Mutating a minibinder against a DUF4890 domain-containing protein

The target, a DUF4890 domain-containing protein from Chitinophagaceae: MKKLILLFVLFSIGTTTNAQDFKAMQRSQEKTIKTAYKKKKVTEVEYEKLMREQEVIKQTIEKYEADKNLDPHEKNVIQDKLDRAERRLKRYKTNSERY

The starting binder, a 94-residue minibinder: SELRRLFRRLRRARRRGASKSEIIDILDEIYDRAQEEYEMRRKKGNFPNQPKTERLLREFSRLIDRFEEADESEAEALLDEMERIAEELIRLLQ

Backbone model:
């Protein structure tokens, strides 16, 4: 039952993800960034870059949502931005752990 | 233009031997700005270079991912290719 629900959510993200879902993903990512900063896993400069990126993602979702439901191209753009932000966070956490 | 400024920043960072992390950050900024300019032109219409521009954006994104994973011997070739694509994107988005 729980595994089936998880698979349904992942499938929905790939094909039927709406603006509300992307907003939830962005908020979750922002929370992860703040936690990493509090735990000293990223520097202050890195944190500021990540947070500016989060604001761009937030504004992109709001901009695209304002006209209509998100079209497939707009969903791809938002997903790409979320993916890139996640990779950047991982990269920064690795650098900070060396020092 | 902003894209041209970012492109010059990338070239300066390469010449100075900037870290891989700094180079990736600049590449991401180039991609983000080019994607934004692509979106503005897509919505405005009358964009005959749209299919080529979209294809180059996808390739640029893929090469950033590849560069992040690349070792030193592969990295310079990937950067050279990404600079060629960035220059073409700048031309297409003018």
């Amino acid at each position: 039952m729980k595994k089936l629900i998880l698979l349904f959510v992942l499938f929905s993200i790939g094909t039927t993800t709406n603006a509300q879902d992307f907003k939830a993903m962005q908020r979750s990512q922002e929370k992860t960034i703040k936690t990493a900063y509090k735990k000293k896993k990223v520097t202050e400069v890195e944190y500021e870059k990540l947070m500016r990126e989060q604001e761009v993602i937030k504004q992109t979702i709001e901009k695209y949502e304002a006209d209509k439901n998100l079209d497939p191209h707009e969903k791809n753009v938002i997903q790409d931005k979320l993916d890139r932000a996640e990779r950047r966070l991982k990269r920064y956490k690795t650098n900070s752990e060396r020092y | 233009s902003e894209l041209r400024r970012l492109f010059r920043r990338l070239r300066r960072a390469r010449r100075r031997g900037a870290s891989k992390s700094e180079i990736i950050d600049i590449l991401d900024e180039i991609y983000d700005r080019a994607q934004e300019e692509y979106e503005m032109r897509r919505k405005k219409g009358n964009f005959p270079n749209q299919p080529k521009t979209e294809r180059l954006l996808r390739e640029f994104s893929r090469l950033i991912d590849r560069f992040e994973e690349a070792d030193e011997s592969e990295a310079e070739a990937l950067l050279d290719e990404m600079e060629r694509i960035a220059e073409e994107l700048i031309r297409l988005l003018q």

The site is a largely helical surface bearing the target's basic K49, K81, R84, R87, R88 and R91, with H73 and acidic D71 and E74 toward one end. The binder meets it with its second and third helices. All structures and binding effects here, however plausible, are computed predictions rather than measurements. Each candidate carries binder mutations and is compared with the incumbent, the best design so far.

What happens when Y38P, D65G and E68K are combined? Result: Predicted affinity decreases sharply. Binder Y38 had rested on target H73, and D65 had paired with target R87; now no reliable pose emerges. Proline and glycine can destabilize helices, and lysine brings positive charge near target arginines, so any could be responsible.

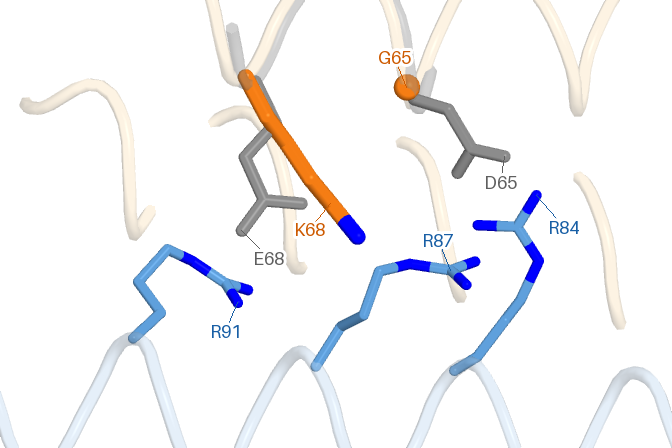
E68K and D65G overlaid on the incumbent's pose near target R84, R87 and R91, with old side chains gray, new ones orange and target residues blue. Throughout, dashed lines are the polar contacts of just the one model drawn; only those that persist from model to model count as bonds in the text.

How do Y31A, Q35M and E39R fare together? Result: There is a large decrease in predicted affinity. The original side chains contact target D80 and R84, V77, and Y64 and H73, respectively. The candidate has no dependable pose, and the loss cannot be assigned to one mutation.

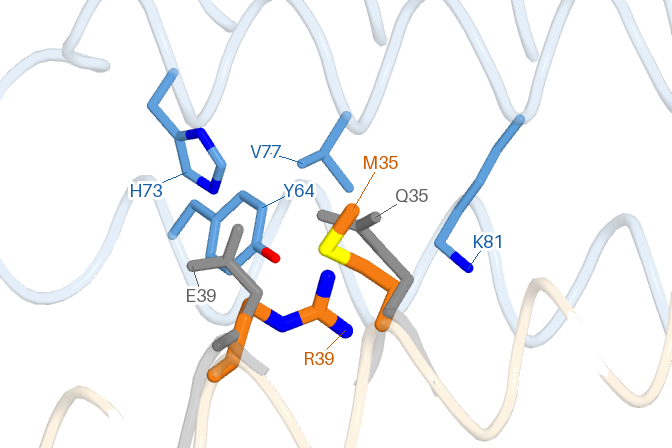
E39R and Q35M overlaid on the incumbent's pose near target Y64, H73, V77 and K81.

What does E39L do alone? Result: Predicted affinity holds steady. Leucine cannot make glutamate's hydrogen bond to target H73, but packs against Y64, H73 and E74. Binder R42 gains a hydrogen bond to H73 while losing its salt bridge to target D71, so the exchanges may balance.

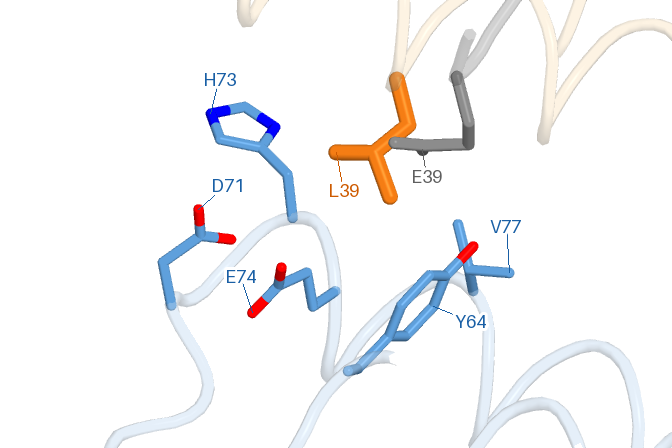
E39L beside target Y64, H73 and E74.

What about E54N, in the third helix? Result: Predicted affinity is essentially unchanged. Glutamate only grazes target H73 and the shorter asparagine makes no lasting contact, so little appears to be at stake.

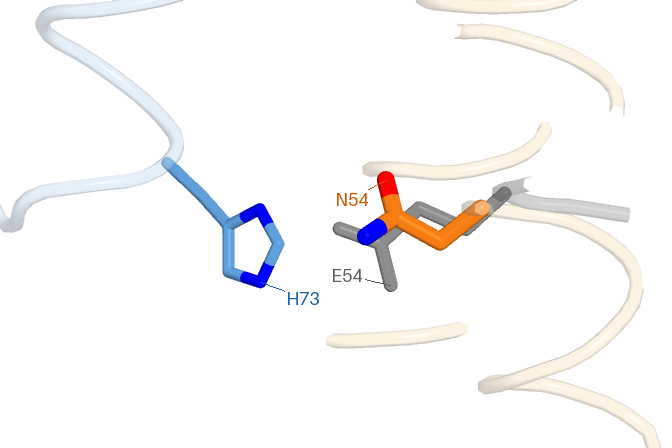
E54N near target H73.

What follows from D25Y? Result: Predicted affinity stays about level. Aspartate's salt bridges to target K49, R88 and R91 give way to tyrosine packing against K49 and Y92. The binder shifts, and its D32 pairs with target R88 instead of K81. The new packing may offset the lost charge pairs.

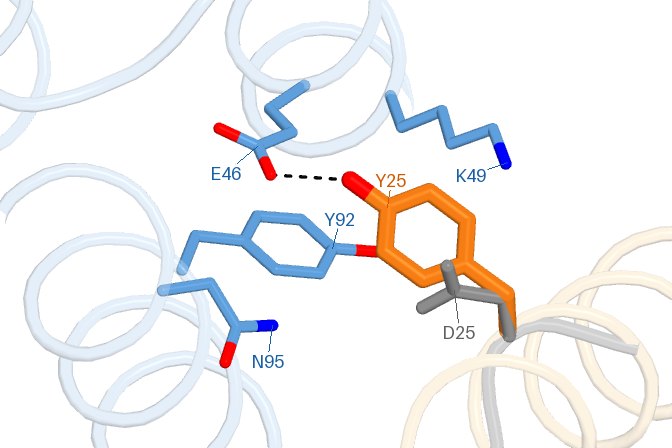
D25Y near target K49 and Y92, with the old binder overlaid on the new pose.

How does the combination S21N, E39L and D65T perform? Result: Predicted affinity hardly moves. Asparagine preserves the hydrogen bond to target R91, and leucine lies against target Y64 and V77. Threonine gives up the salt bridge to target R87, but binder E68 takes it over, possibly compensating.

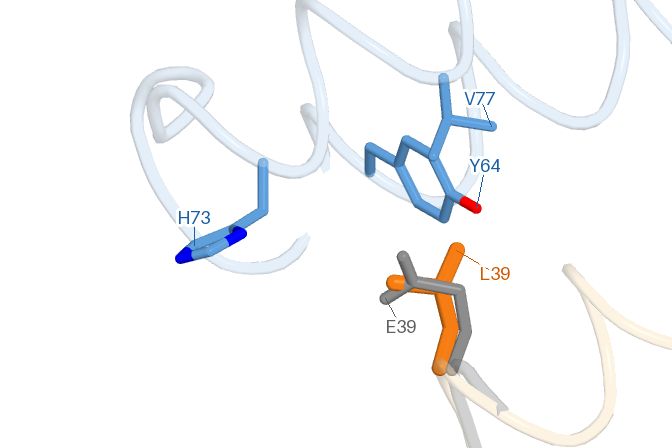
E39L beside target Y64, H73 and V77.

What is the effect of I24Y? Result: Predicted affinity decreases steeply. Isoleucine packs against target R91, whereas with tyrosine no convincing pose is found. The larger ring may not fit the space available.

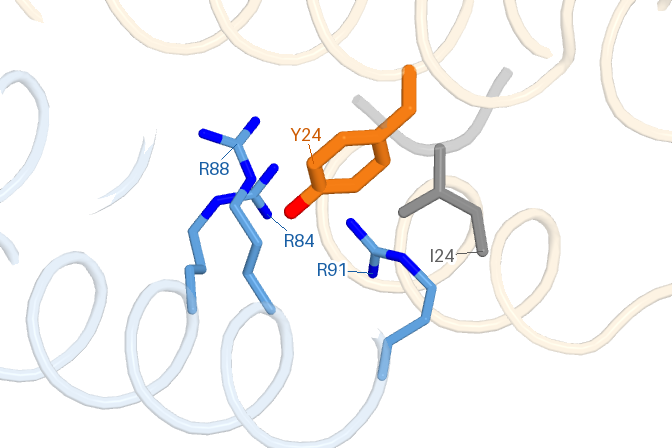
I24Y near target R84, R88 and R91.

And D25N? Result: Predicted affinity decreases, and the pose becomes uncertain. Asparagine is about the size of aspartate but cannot form its salt bridges to target K49, R88 and R91. Since tyrosine is tolerated, lost charge is an incomplete explanation; asparagine may offer nothing in exchange.

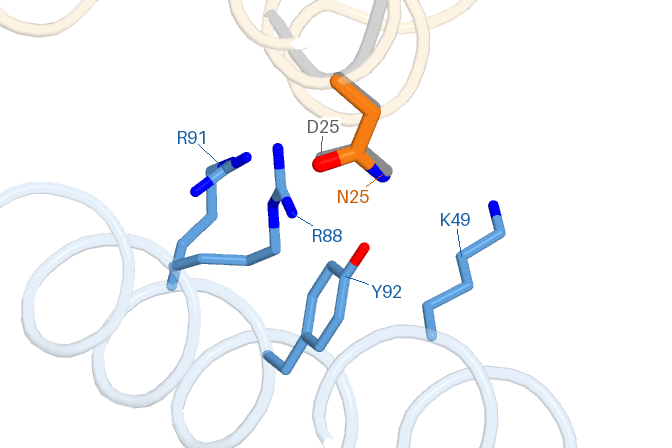
D25N overlaid on the incumbent's pose near target K49, R88, R91 and Y92.

What does E54Q change? Result: Predicted affinity remains much the same. Glutamine, like glutamate, merely brushes target H73. Together with E54N, this suggests the charge here matters little.

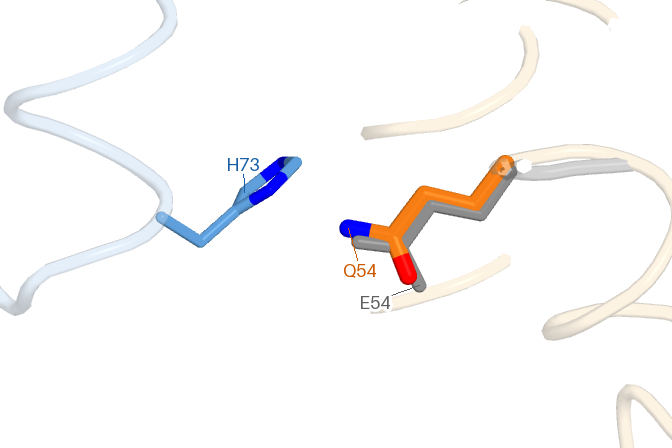
E54Q near target H73.

How does D28W fare? Result: No clear change appears in predicted affinity. Salt bridges to target R84 and R88 are replaced by tryptophan packing on R84, which also pairs with binder D32. Binder Y31 loses its contacts with target D80 and R84. Aromatic rings sit well against arginine, which may explain the even trade.

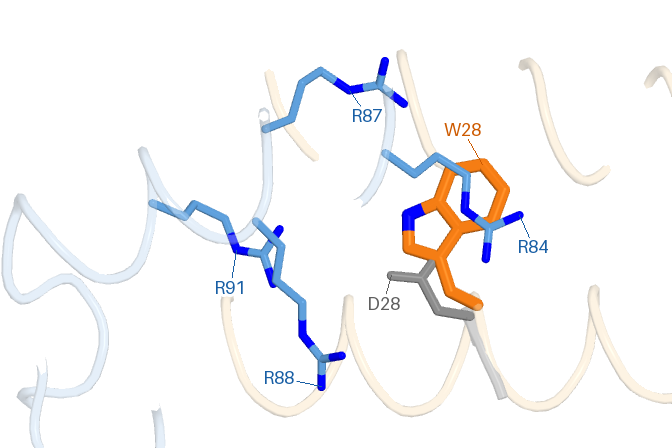
D28W near target R84 and R88.

What happens with E39N? Result: Predicted affinity is about the same. The shorter asparagine still touches target H73, but loses the hydrogen bond to it and the packing on Y64. Binder E36 gains a salt bridge to target K63. As with leucine, the glutamate looks replaceable.

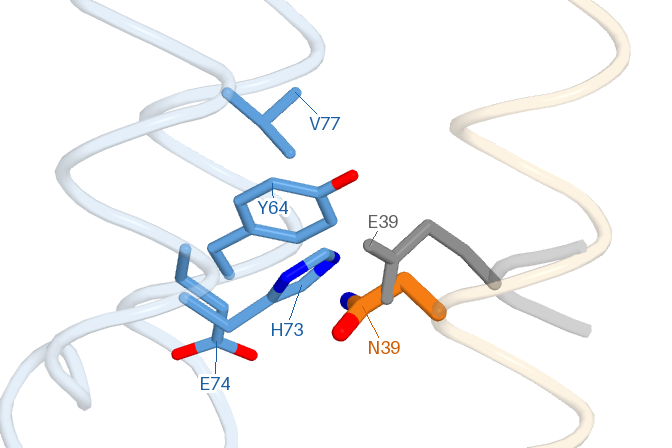
E39N near target Y64 and H73.

What does Y31S do? Result: Predicted affinity decreases greatly, leaving no trustworthy pose. Serine keeps a hydroxyl but lacks the reach to target D80 and the ring that covers R84. This suggests the position needs bulk, and that Y31A could have sufficed for the earlier triple mutant's loss.

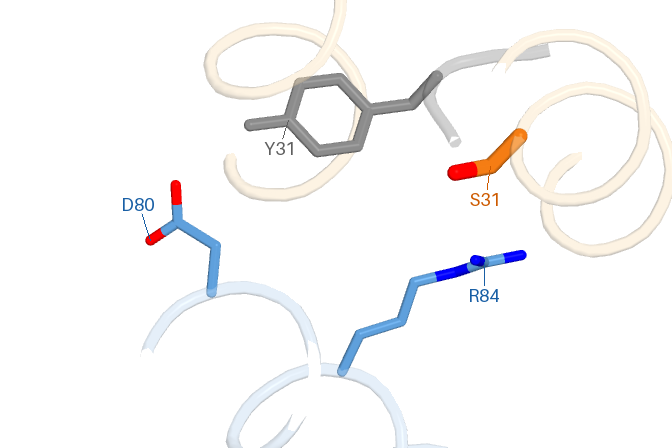
Y31S near target D80 and R84.

What comes of D28N, R42I and I64A together? Result: A large decrease in predicted affinity follows, with no reliable pose. The first two remove charges that pair with target R84 and R88, and with D71, respectively. Binder I64 scarcely meets the target, though it might support the fold. Their separate effects are unknown.

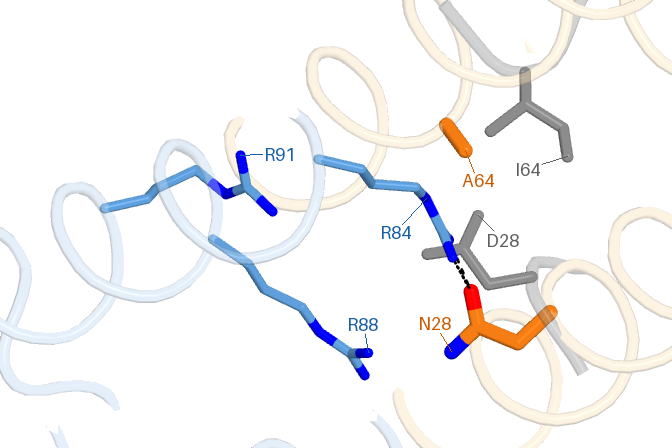
D28N and I64A near target R84, R88 and R91.

How does Y38Q compare? Result: Predicted affinity barely changes. Tyrosine's packing on target H73 dwindles to a glancing contact, and binder D32 loses its salt bridge to target K81. This ring seems dispensable, so the earlier loss involving Y38P probably reflects proline itself or the accompanying mutations.

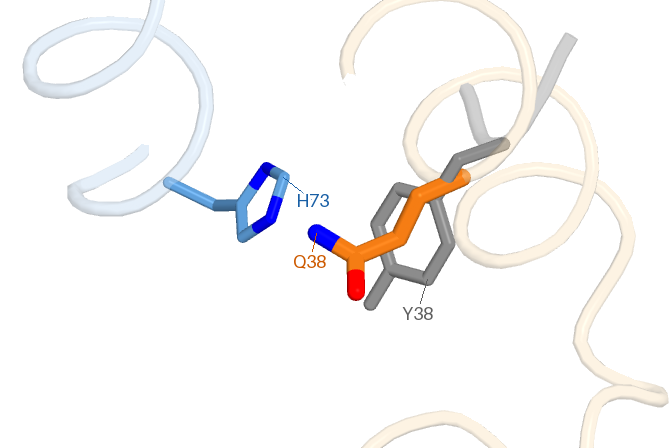
Y38Q near target H73.

What do S21N, D32W and Q50E do together? Result: Predicted affinity increases, and this candidate becomes the incumbent, carrying all three forward. Binder D32 had paired with target K81 but sat near the like-charged E53. Tryptophan hydrogen-bonds to E53 and packs against target E53, V56, I57, K81, R84 and A85. Binder N21 only skims target R91, losing serine's hydrogen bond, and position 50 has no stable target contact before or after. Replacing repulsion with broad packing is the likeliest cause, though D32W is not tested alone.

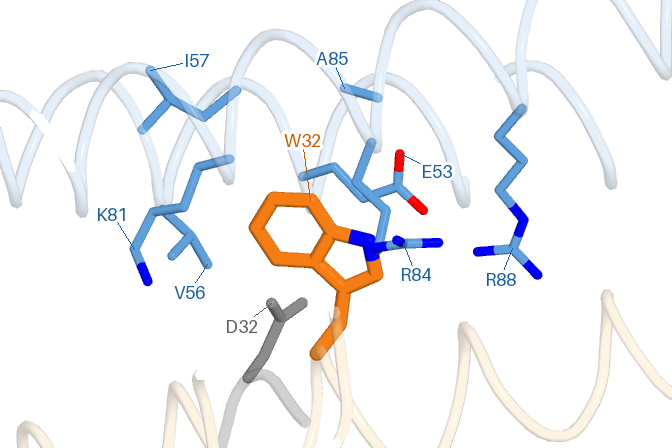
D32W among target E53, V56, I57, K81, R84 and A85.

What does D25S do to this incumbent? Result: Predicted affinity increases greatly, and the mutation is kept in a new incumbent. Aspartate's salt bridges to target K49 and R88 and its contacts with Y92 disappear, while serine hardly reaches K49. The binder shifts: its N21 now packs on target V45 and hydrogen-bonds to K49, and its I24 moves from target R91 to K49.

Serine's own contacts do not explain the gain, but a small side chain may permit a better seating. Tyrosine and asparagine were tried before W32 was present, so the benefit could depend on that background.

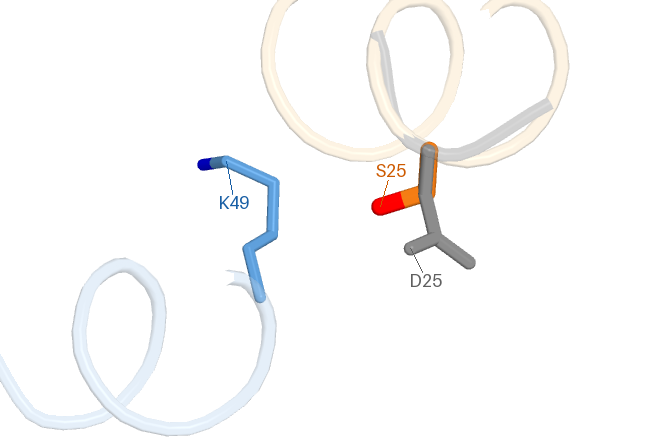
D25S near target K49, with the old binder overlaid on the new pose.

How do R42Y, N49D and S61N fare? Result: Predicted affinity decreases heavily. Binder R42 had engaged target D71 and H73, and S61 had hydrogen-bonded to target R84. Neither replacement keeps a steady contact, and binder loop position 49 has none either way. The pose moves, and binder E69 stops packing on target R91. The lost polar anchors are plausible causes, but neither is isolated.

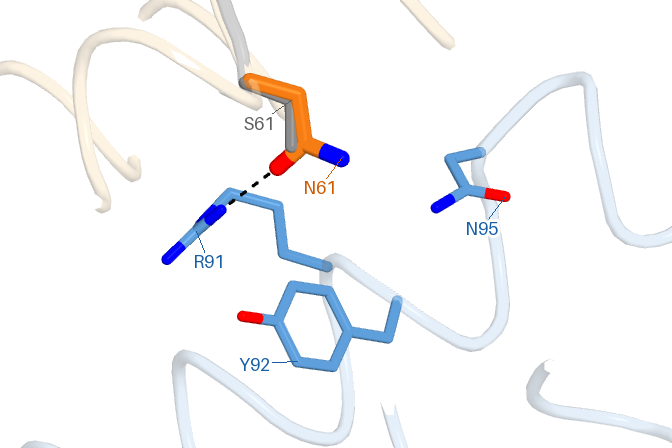
S61N with target R91, Y92 and N95, the old binder overlaid on the new pose.

What is the effect of D28Q? Result: Predicted affinity decreases. Salt bridges to target R84 and R88 become a hydrogen bond to R84, and binder Y31 stops packing on that arginine. Binder D65 pairs with both arginines, apparently without making up the loss. Glutamine offers neither aspartate's charge nor the broad ring of the tryptophan tolerated earlier.

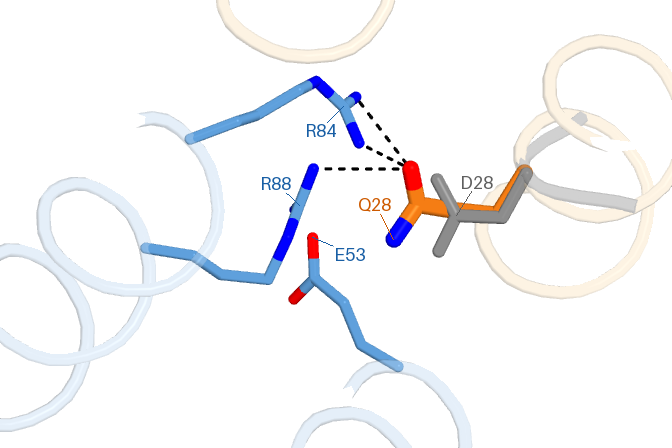
D28Q near target E53, R84 and R88.

What happens with E29Y, E54L and E69A? Result: The decrease in predicted affinity is large. Tyrosine packs on target R52 in place of a salt bridge, alanine loses the salt bridge and packing with target R91, and leucine drops a faint contact with target H73. Position 54 tolerated earlier changes, so the lost arginine pairings are the likelier causes, without separate proof.

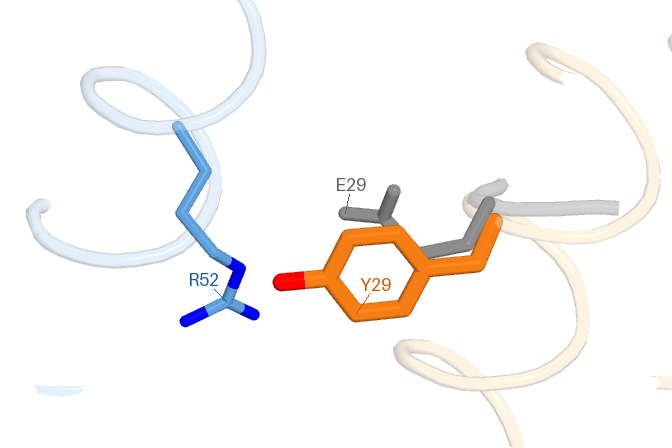
E29Y beside target R52.

The best design overall carries S21N, D25S, D32W and Q50E, with a confidently modelled interface and predicted affinity far above the start. Its sequence is: SELRRLFRRLRRARRRGASKNEIISILDEIYWRAQEEYEMRRKKGNFPNEPKTERLLREFSRLIDRFEEADESEAEALLDEMERIAEELIRLLQ

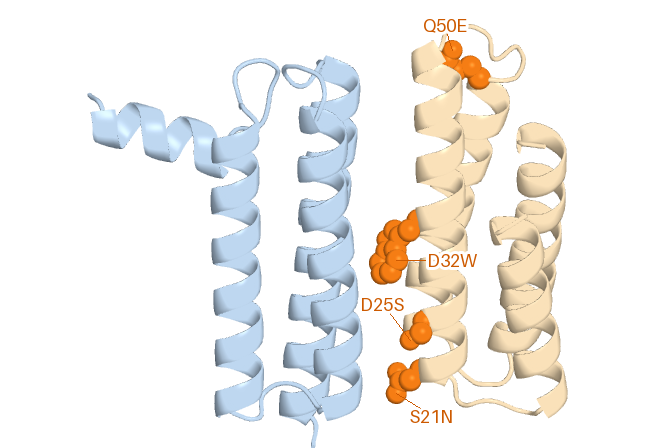
The final complex, with the target pale blue, the binder pale orange and side chains that differ from the start as orange spheres.

For this target, the predictions favor acidic side chains facing its arginines: binder D28 against R84 and R88, E29 against R52, and D65, E68 and E69 along R87, R88 and R91. Toward the other end, binder R42 and K43 complement target D71 and E74, and binder E36 meets target K63. Of these pairings, only position 28 is probed by single mutations.

Packing matters alongside charge. The models favor tyrosine at binder position 31 against target R84, and tryptophan at 32, which finally rests on target R52, E53 and V56. In that setting they prefer a small serine at 25, with binder N21 and I24 settling against target K49. Binder positions 38, 39 and 54 tolerated several substitutions in the starting design.

The predictions argue against shrinking binder Y31, enlarging I24 to tyrosine, or placing asparagine at 25 or glutamine at 28. Combinations that remove binder R42, or put proline and glycine into the contacting helices, also fare poorly.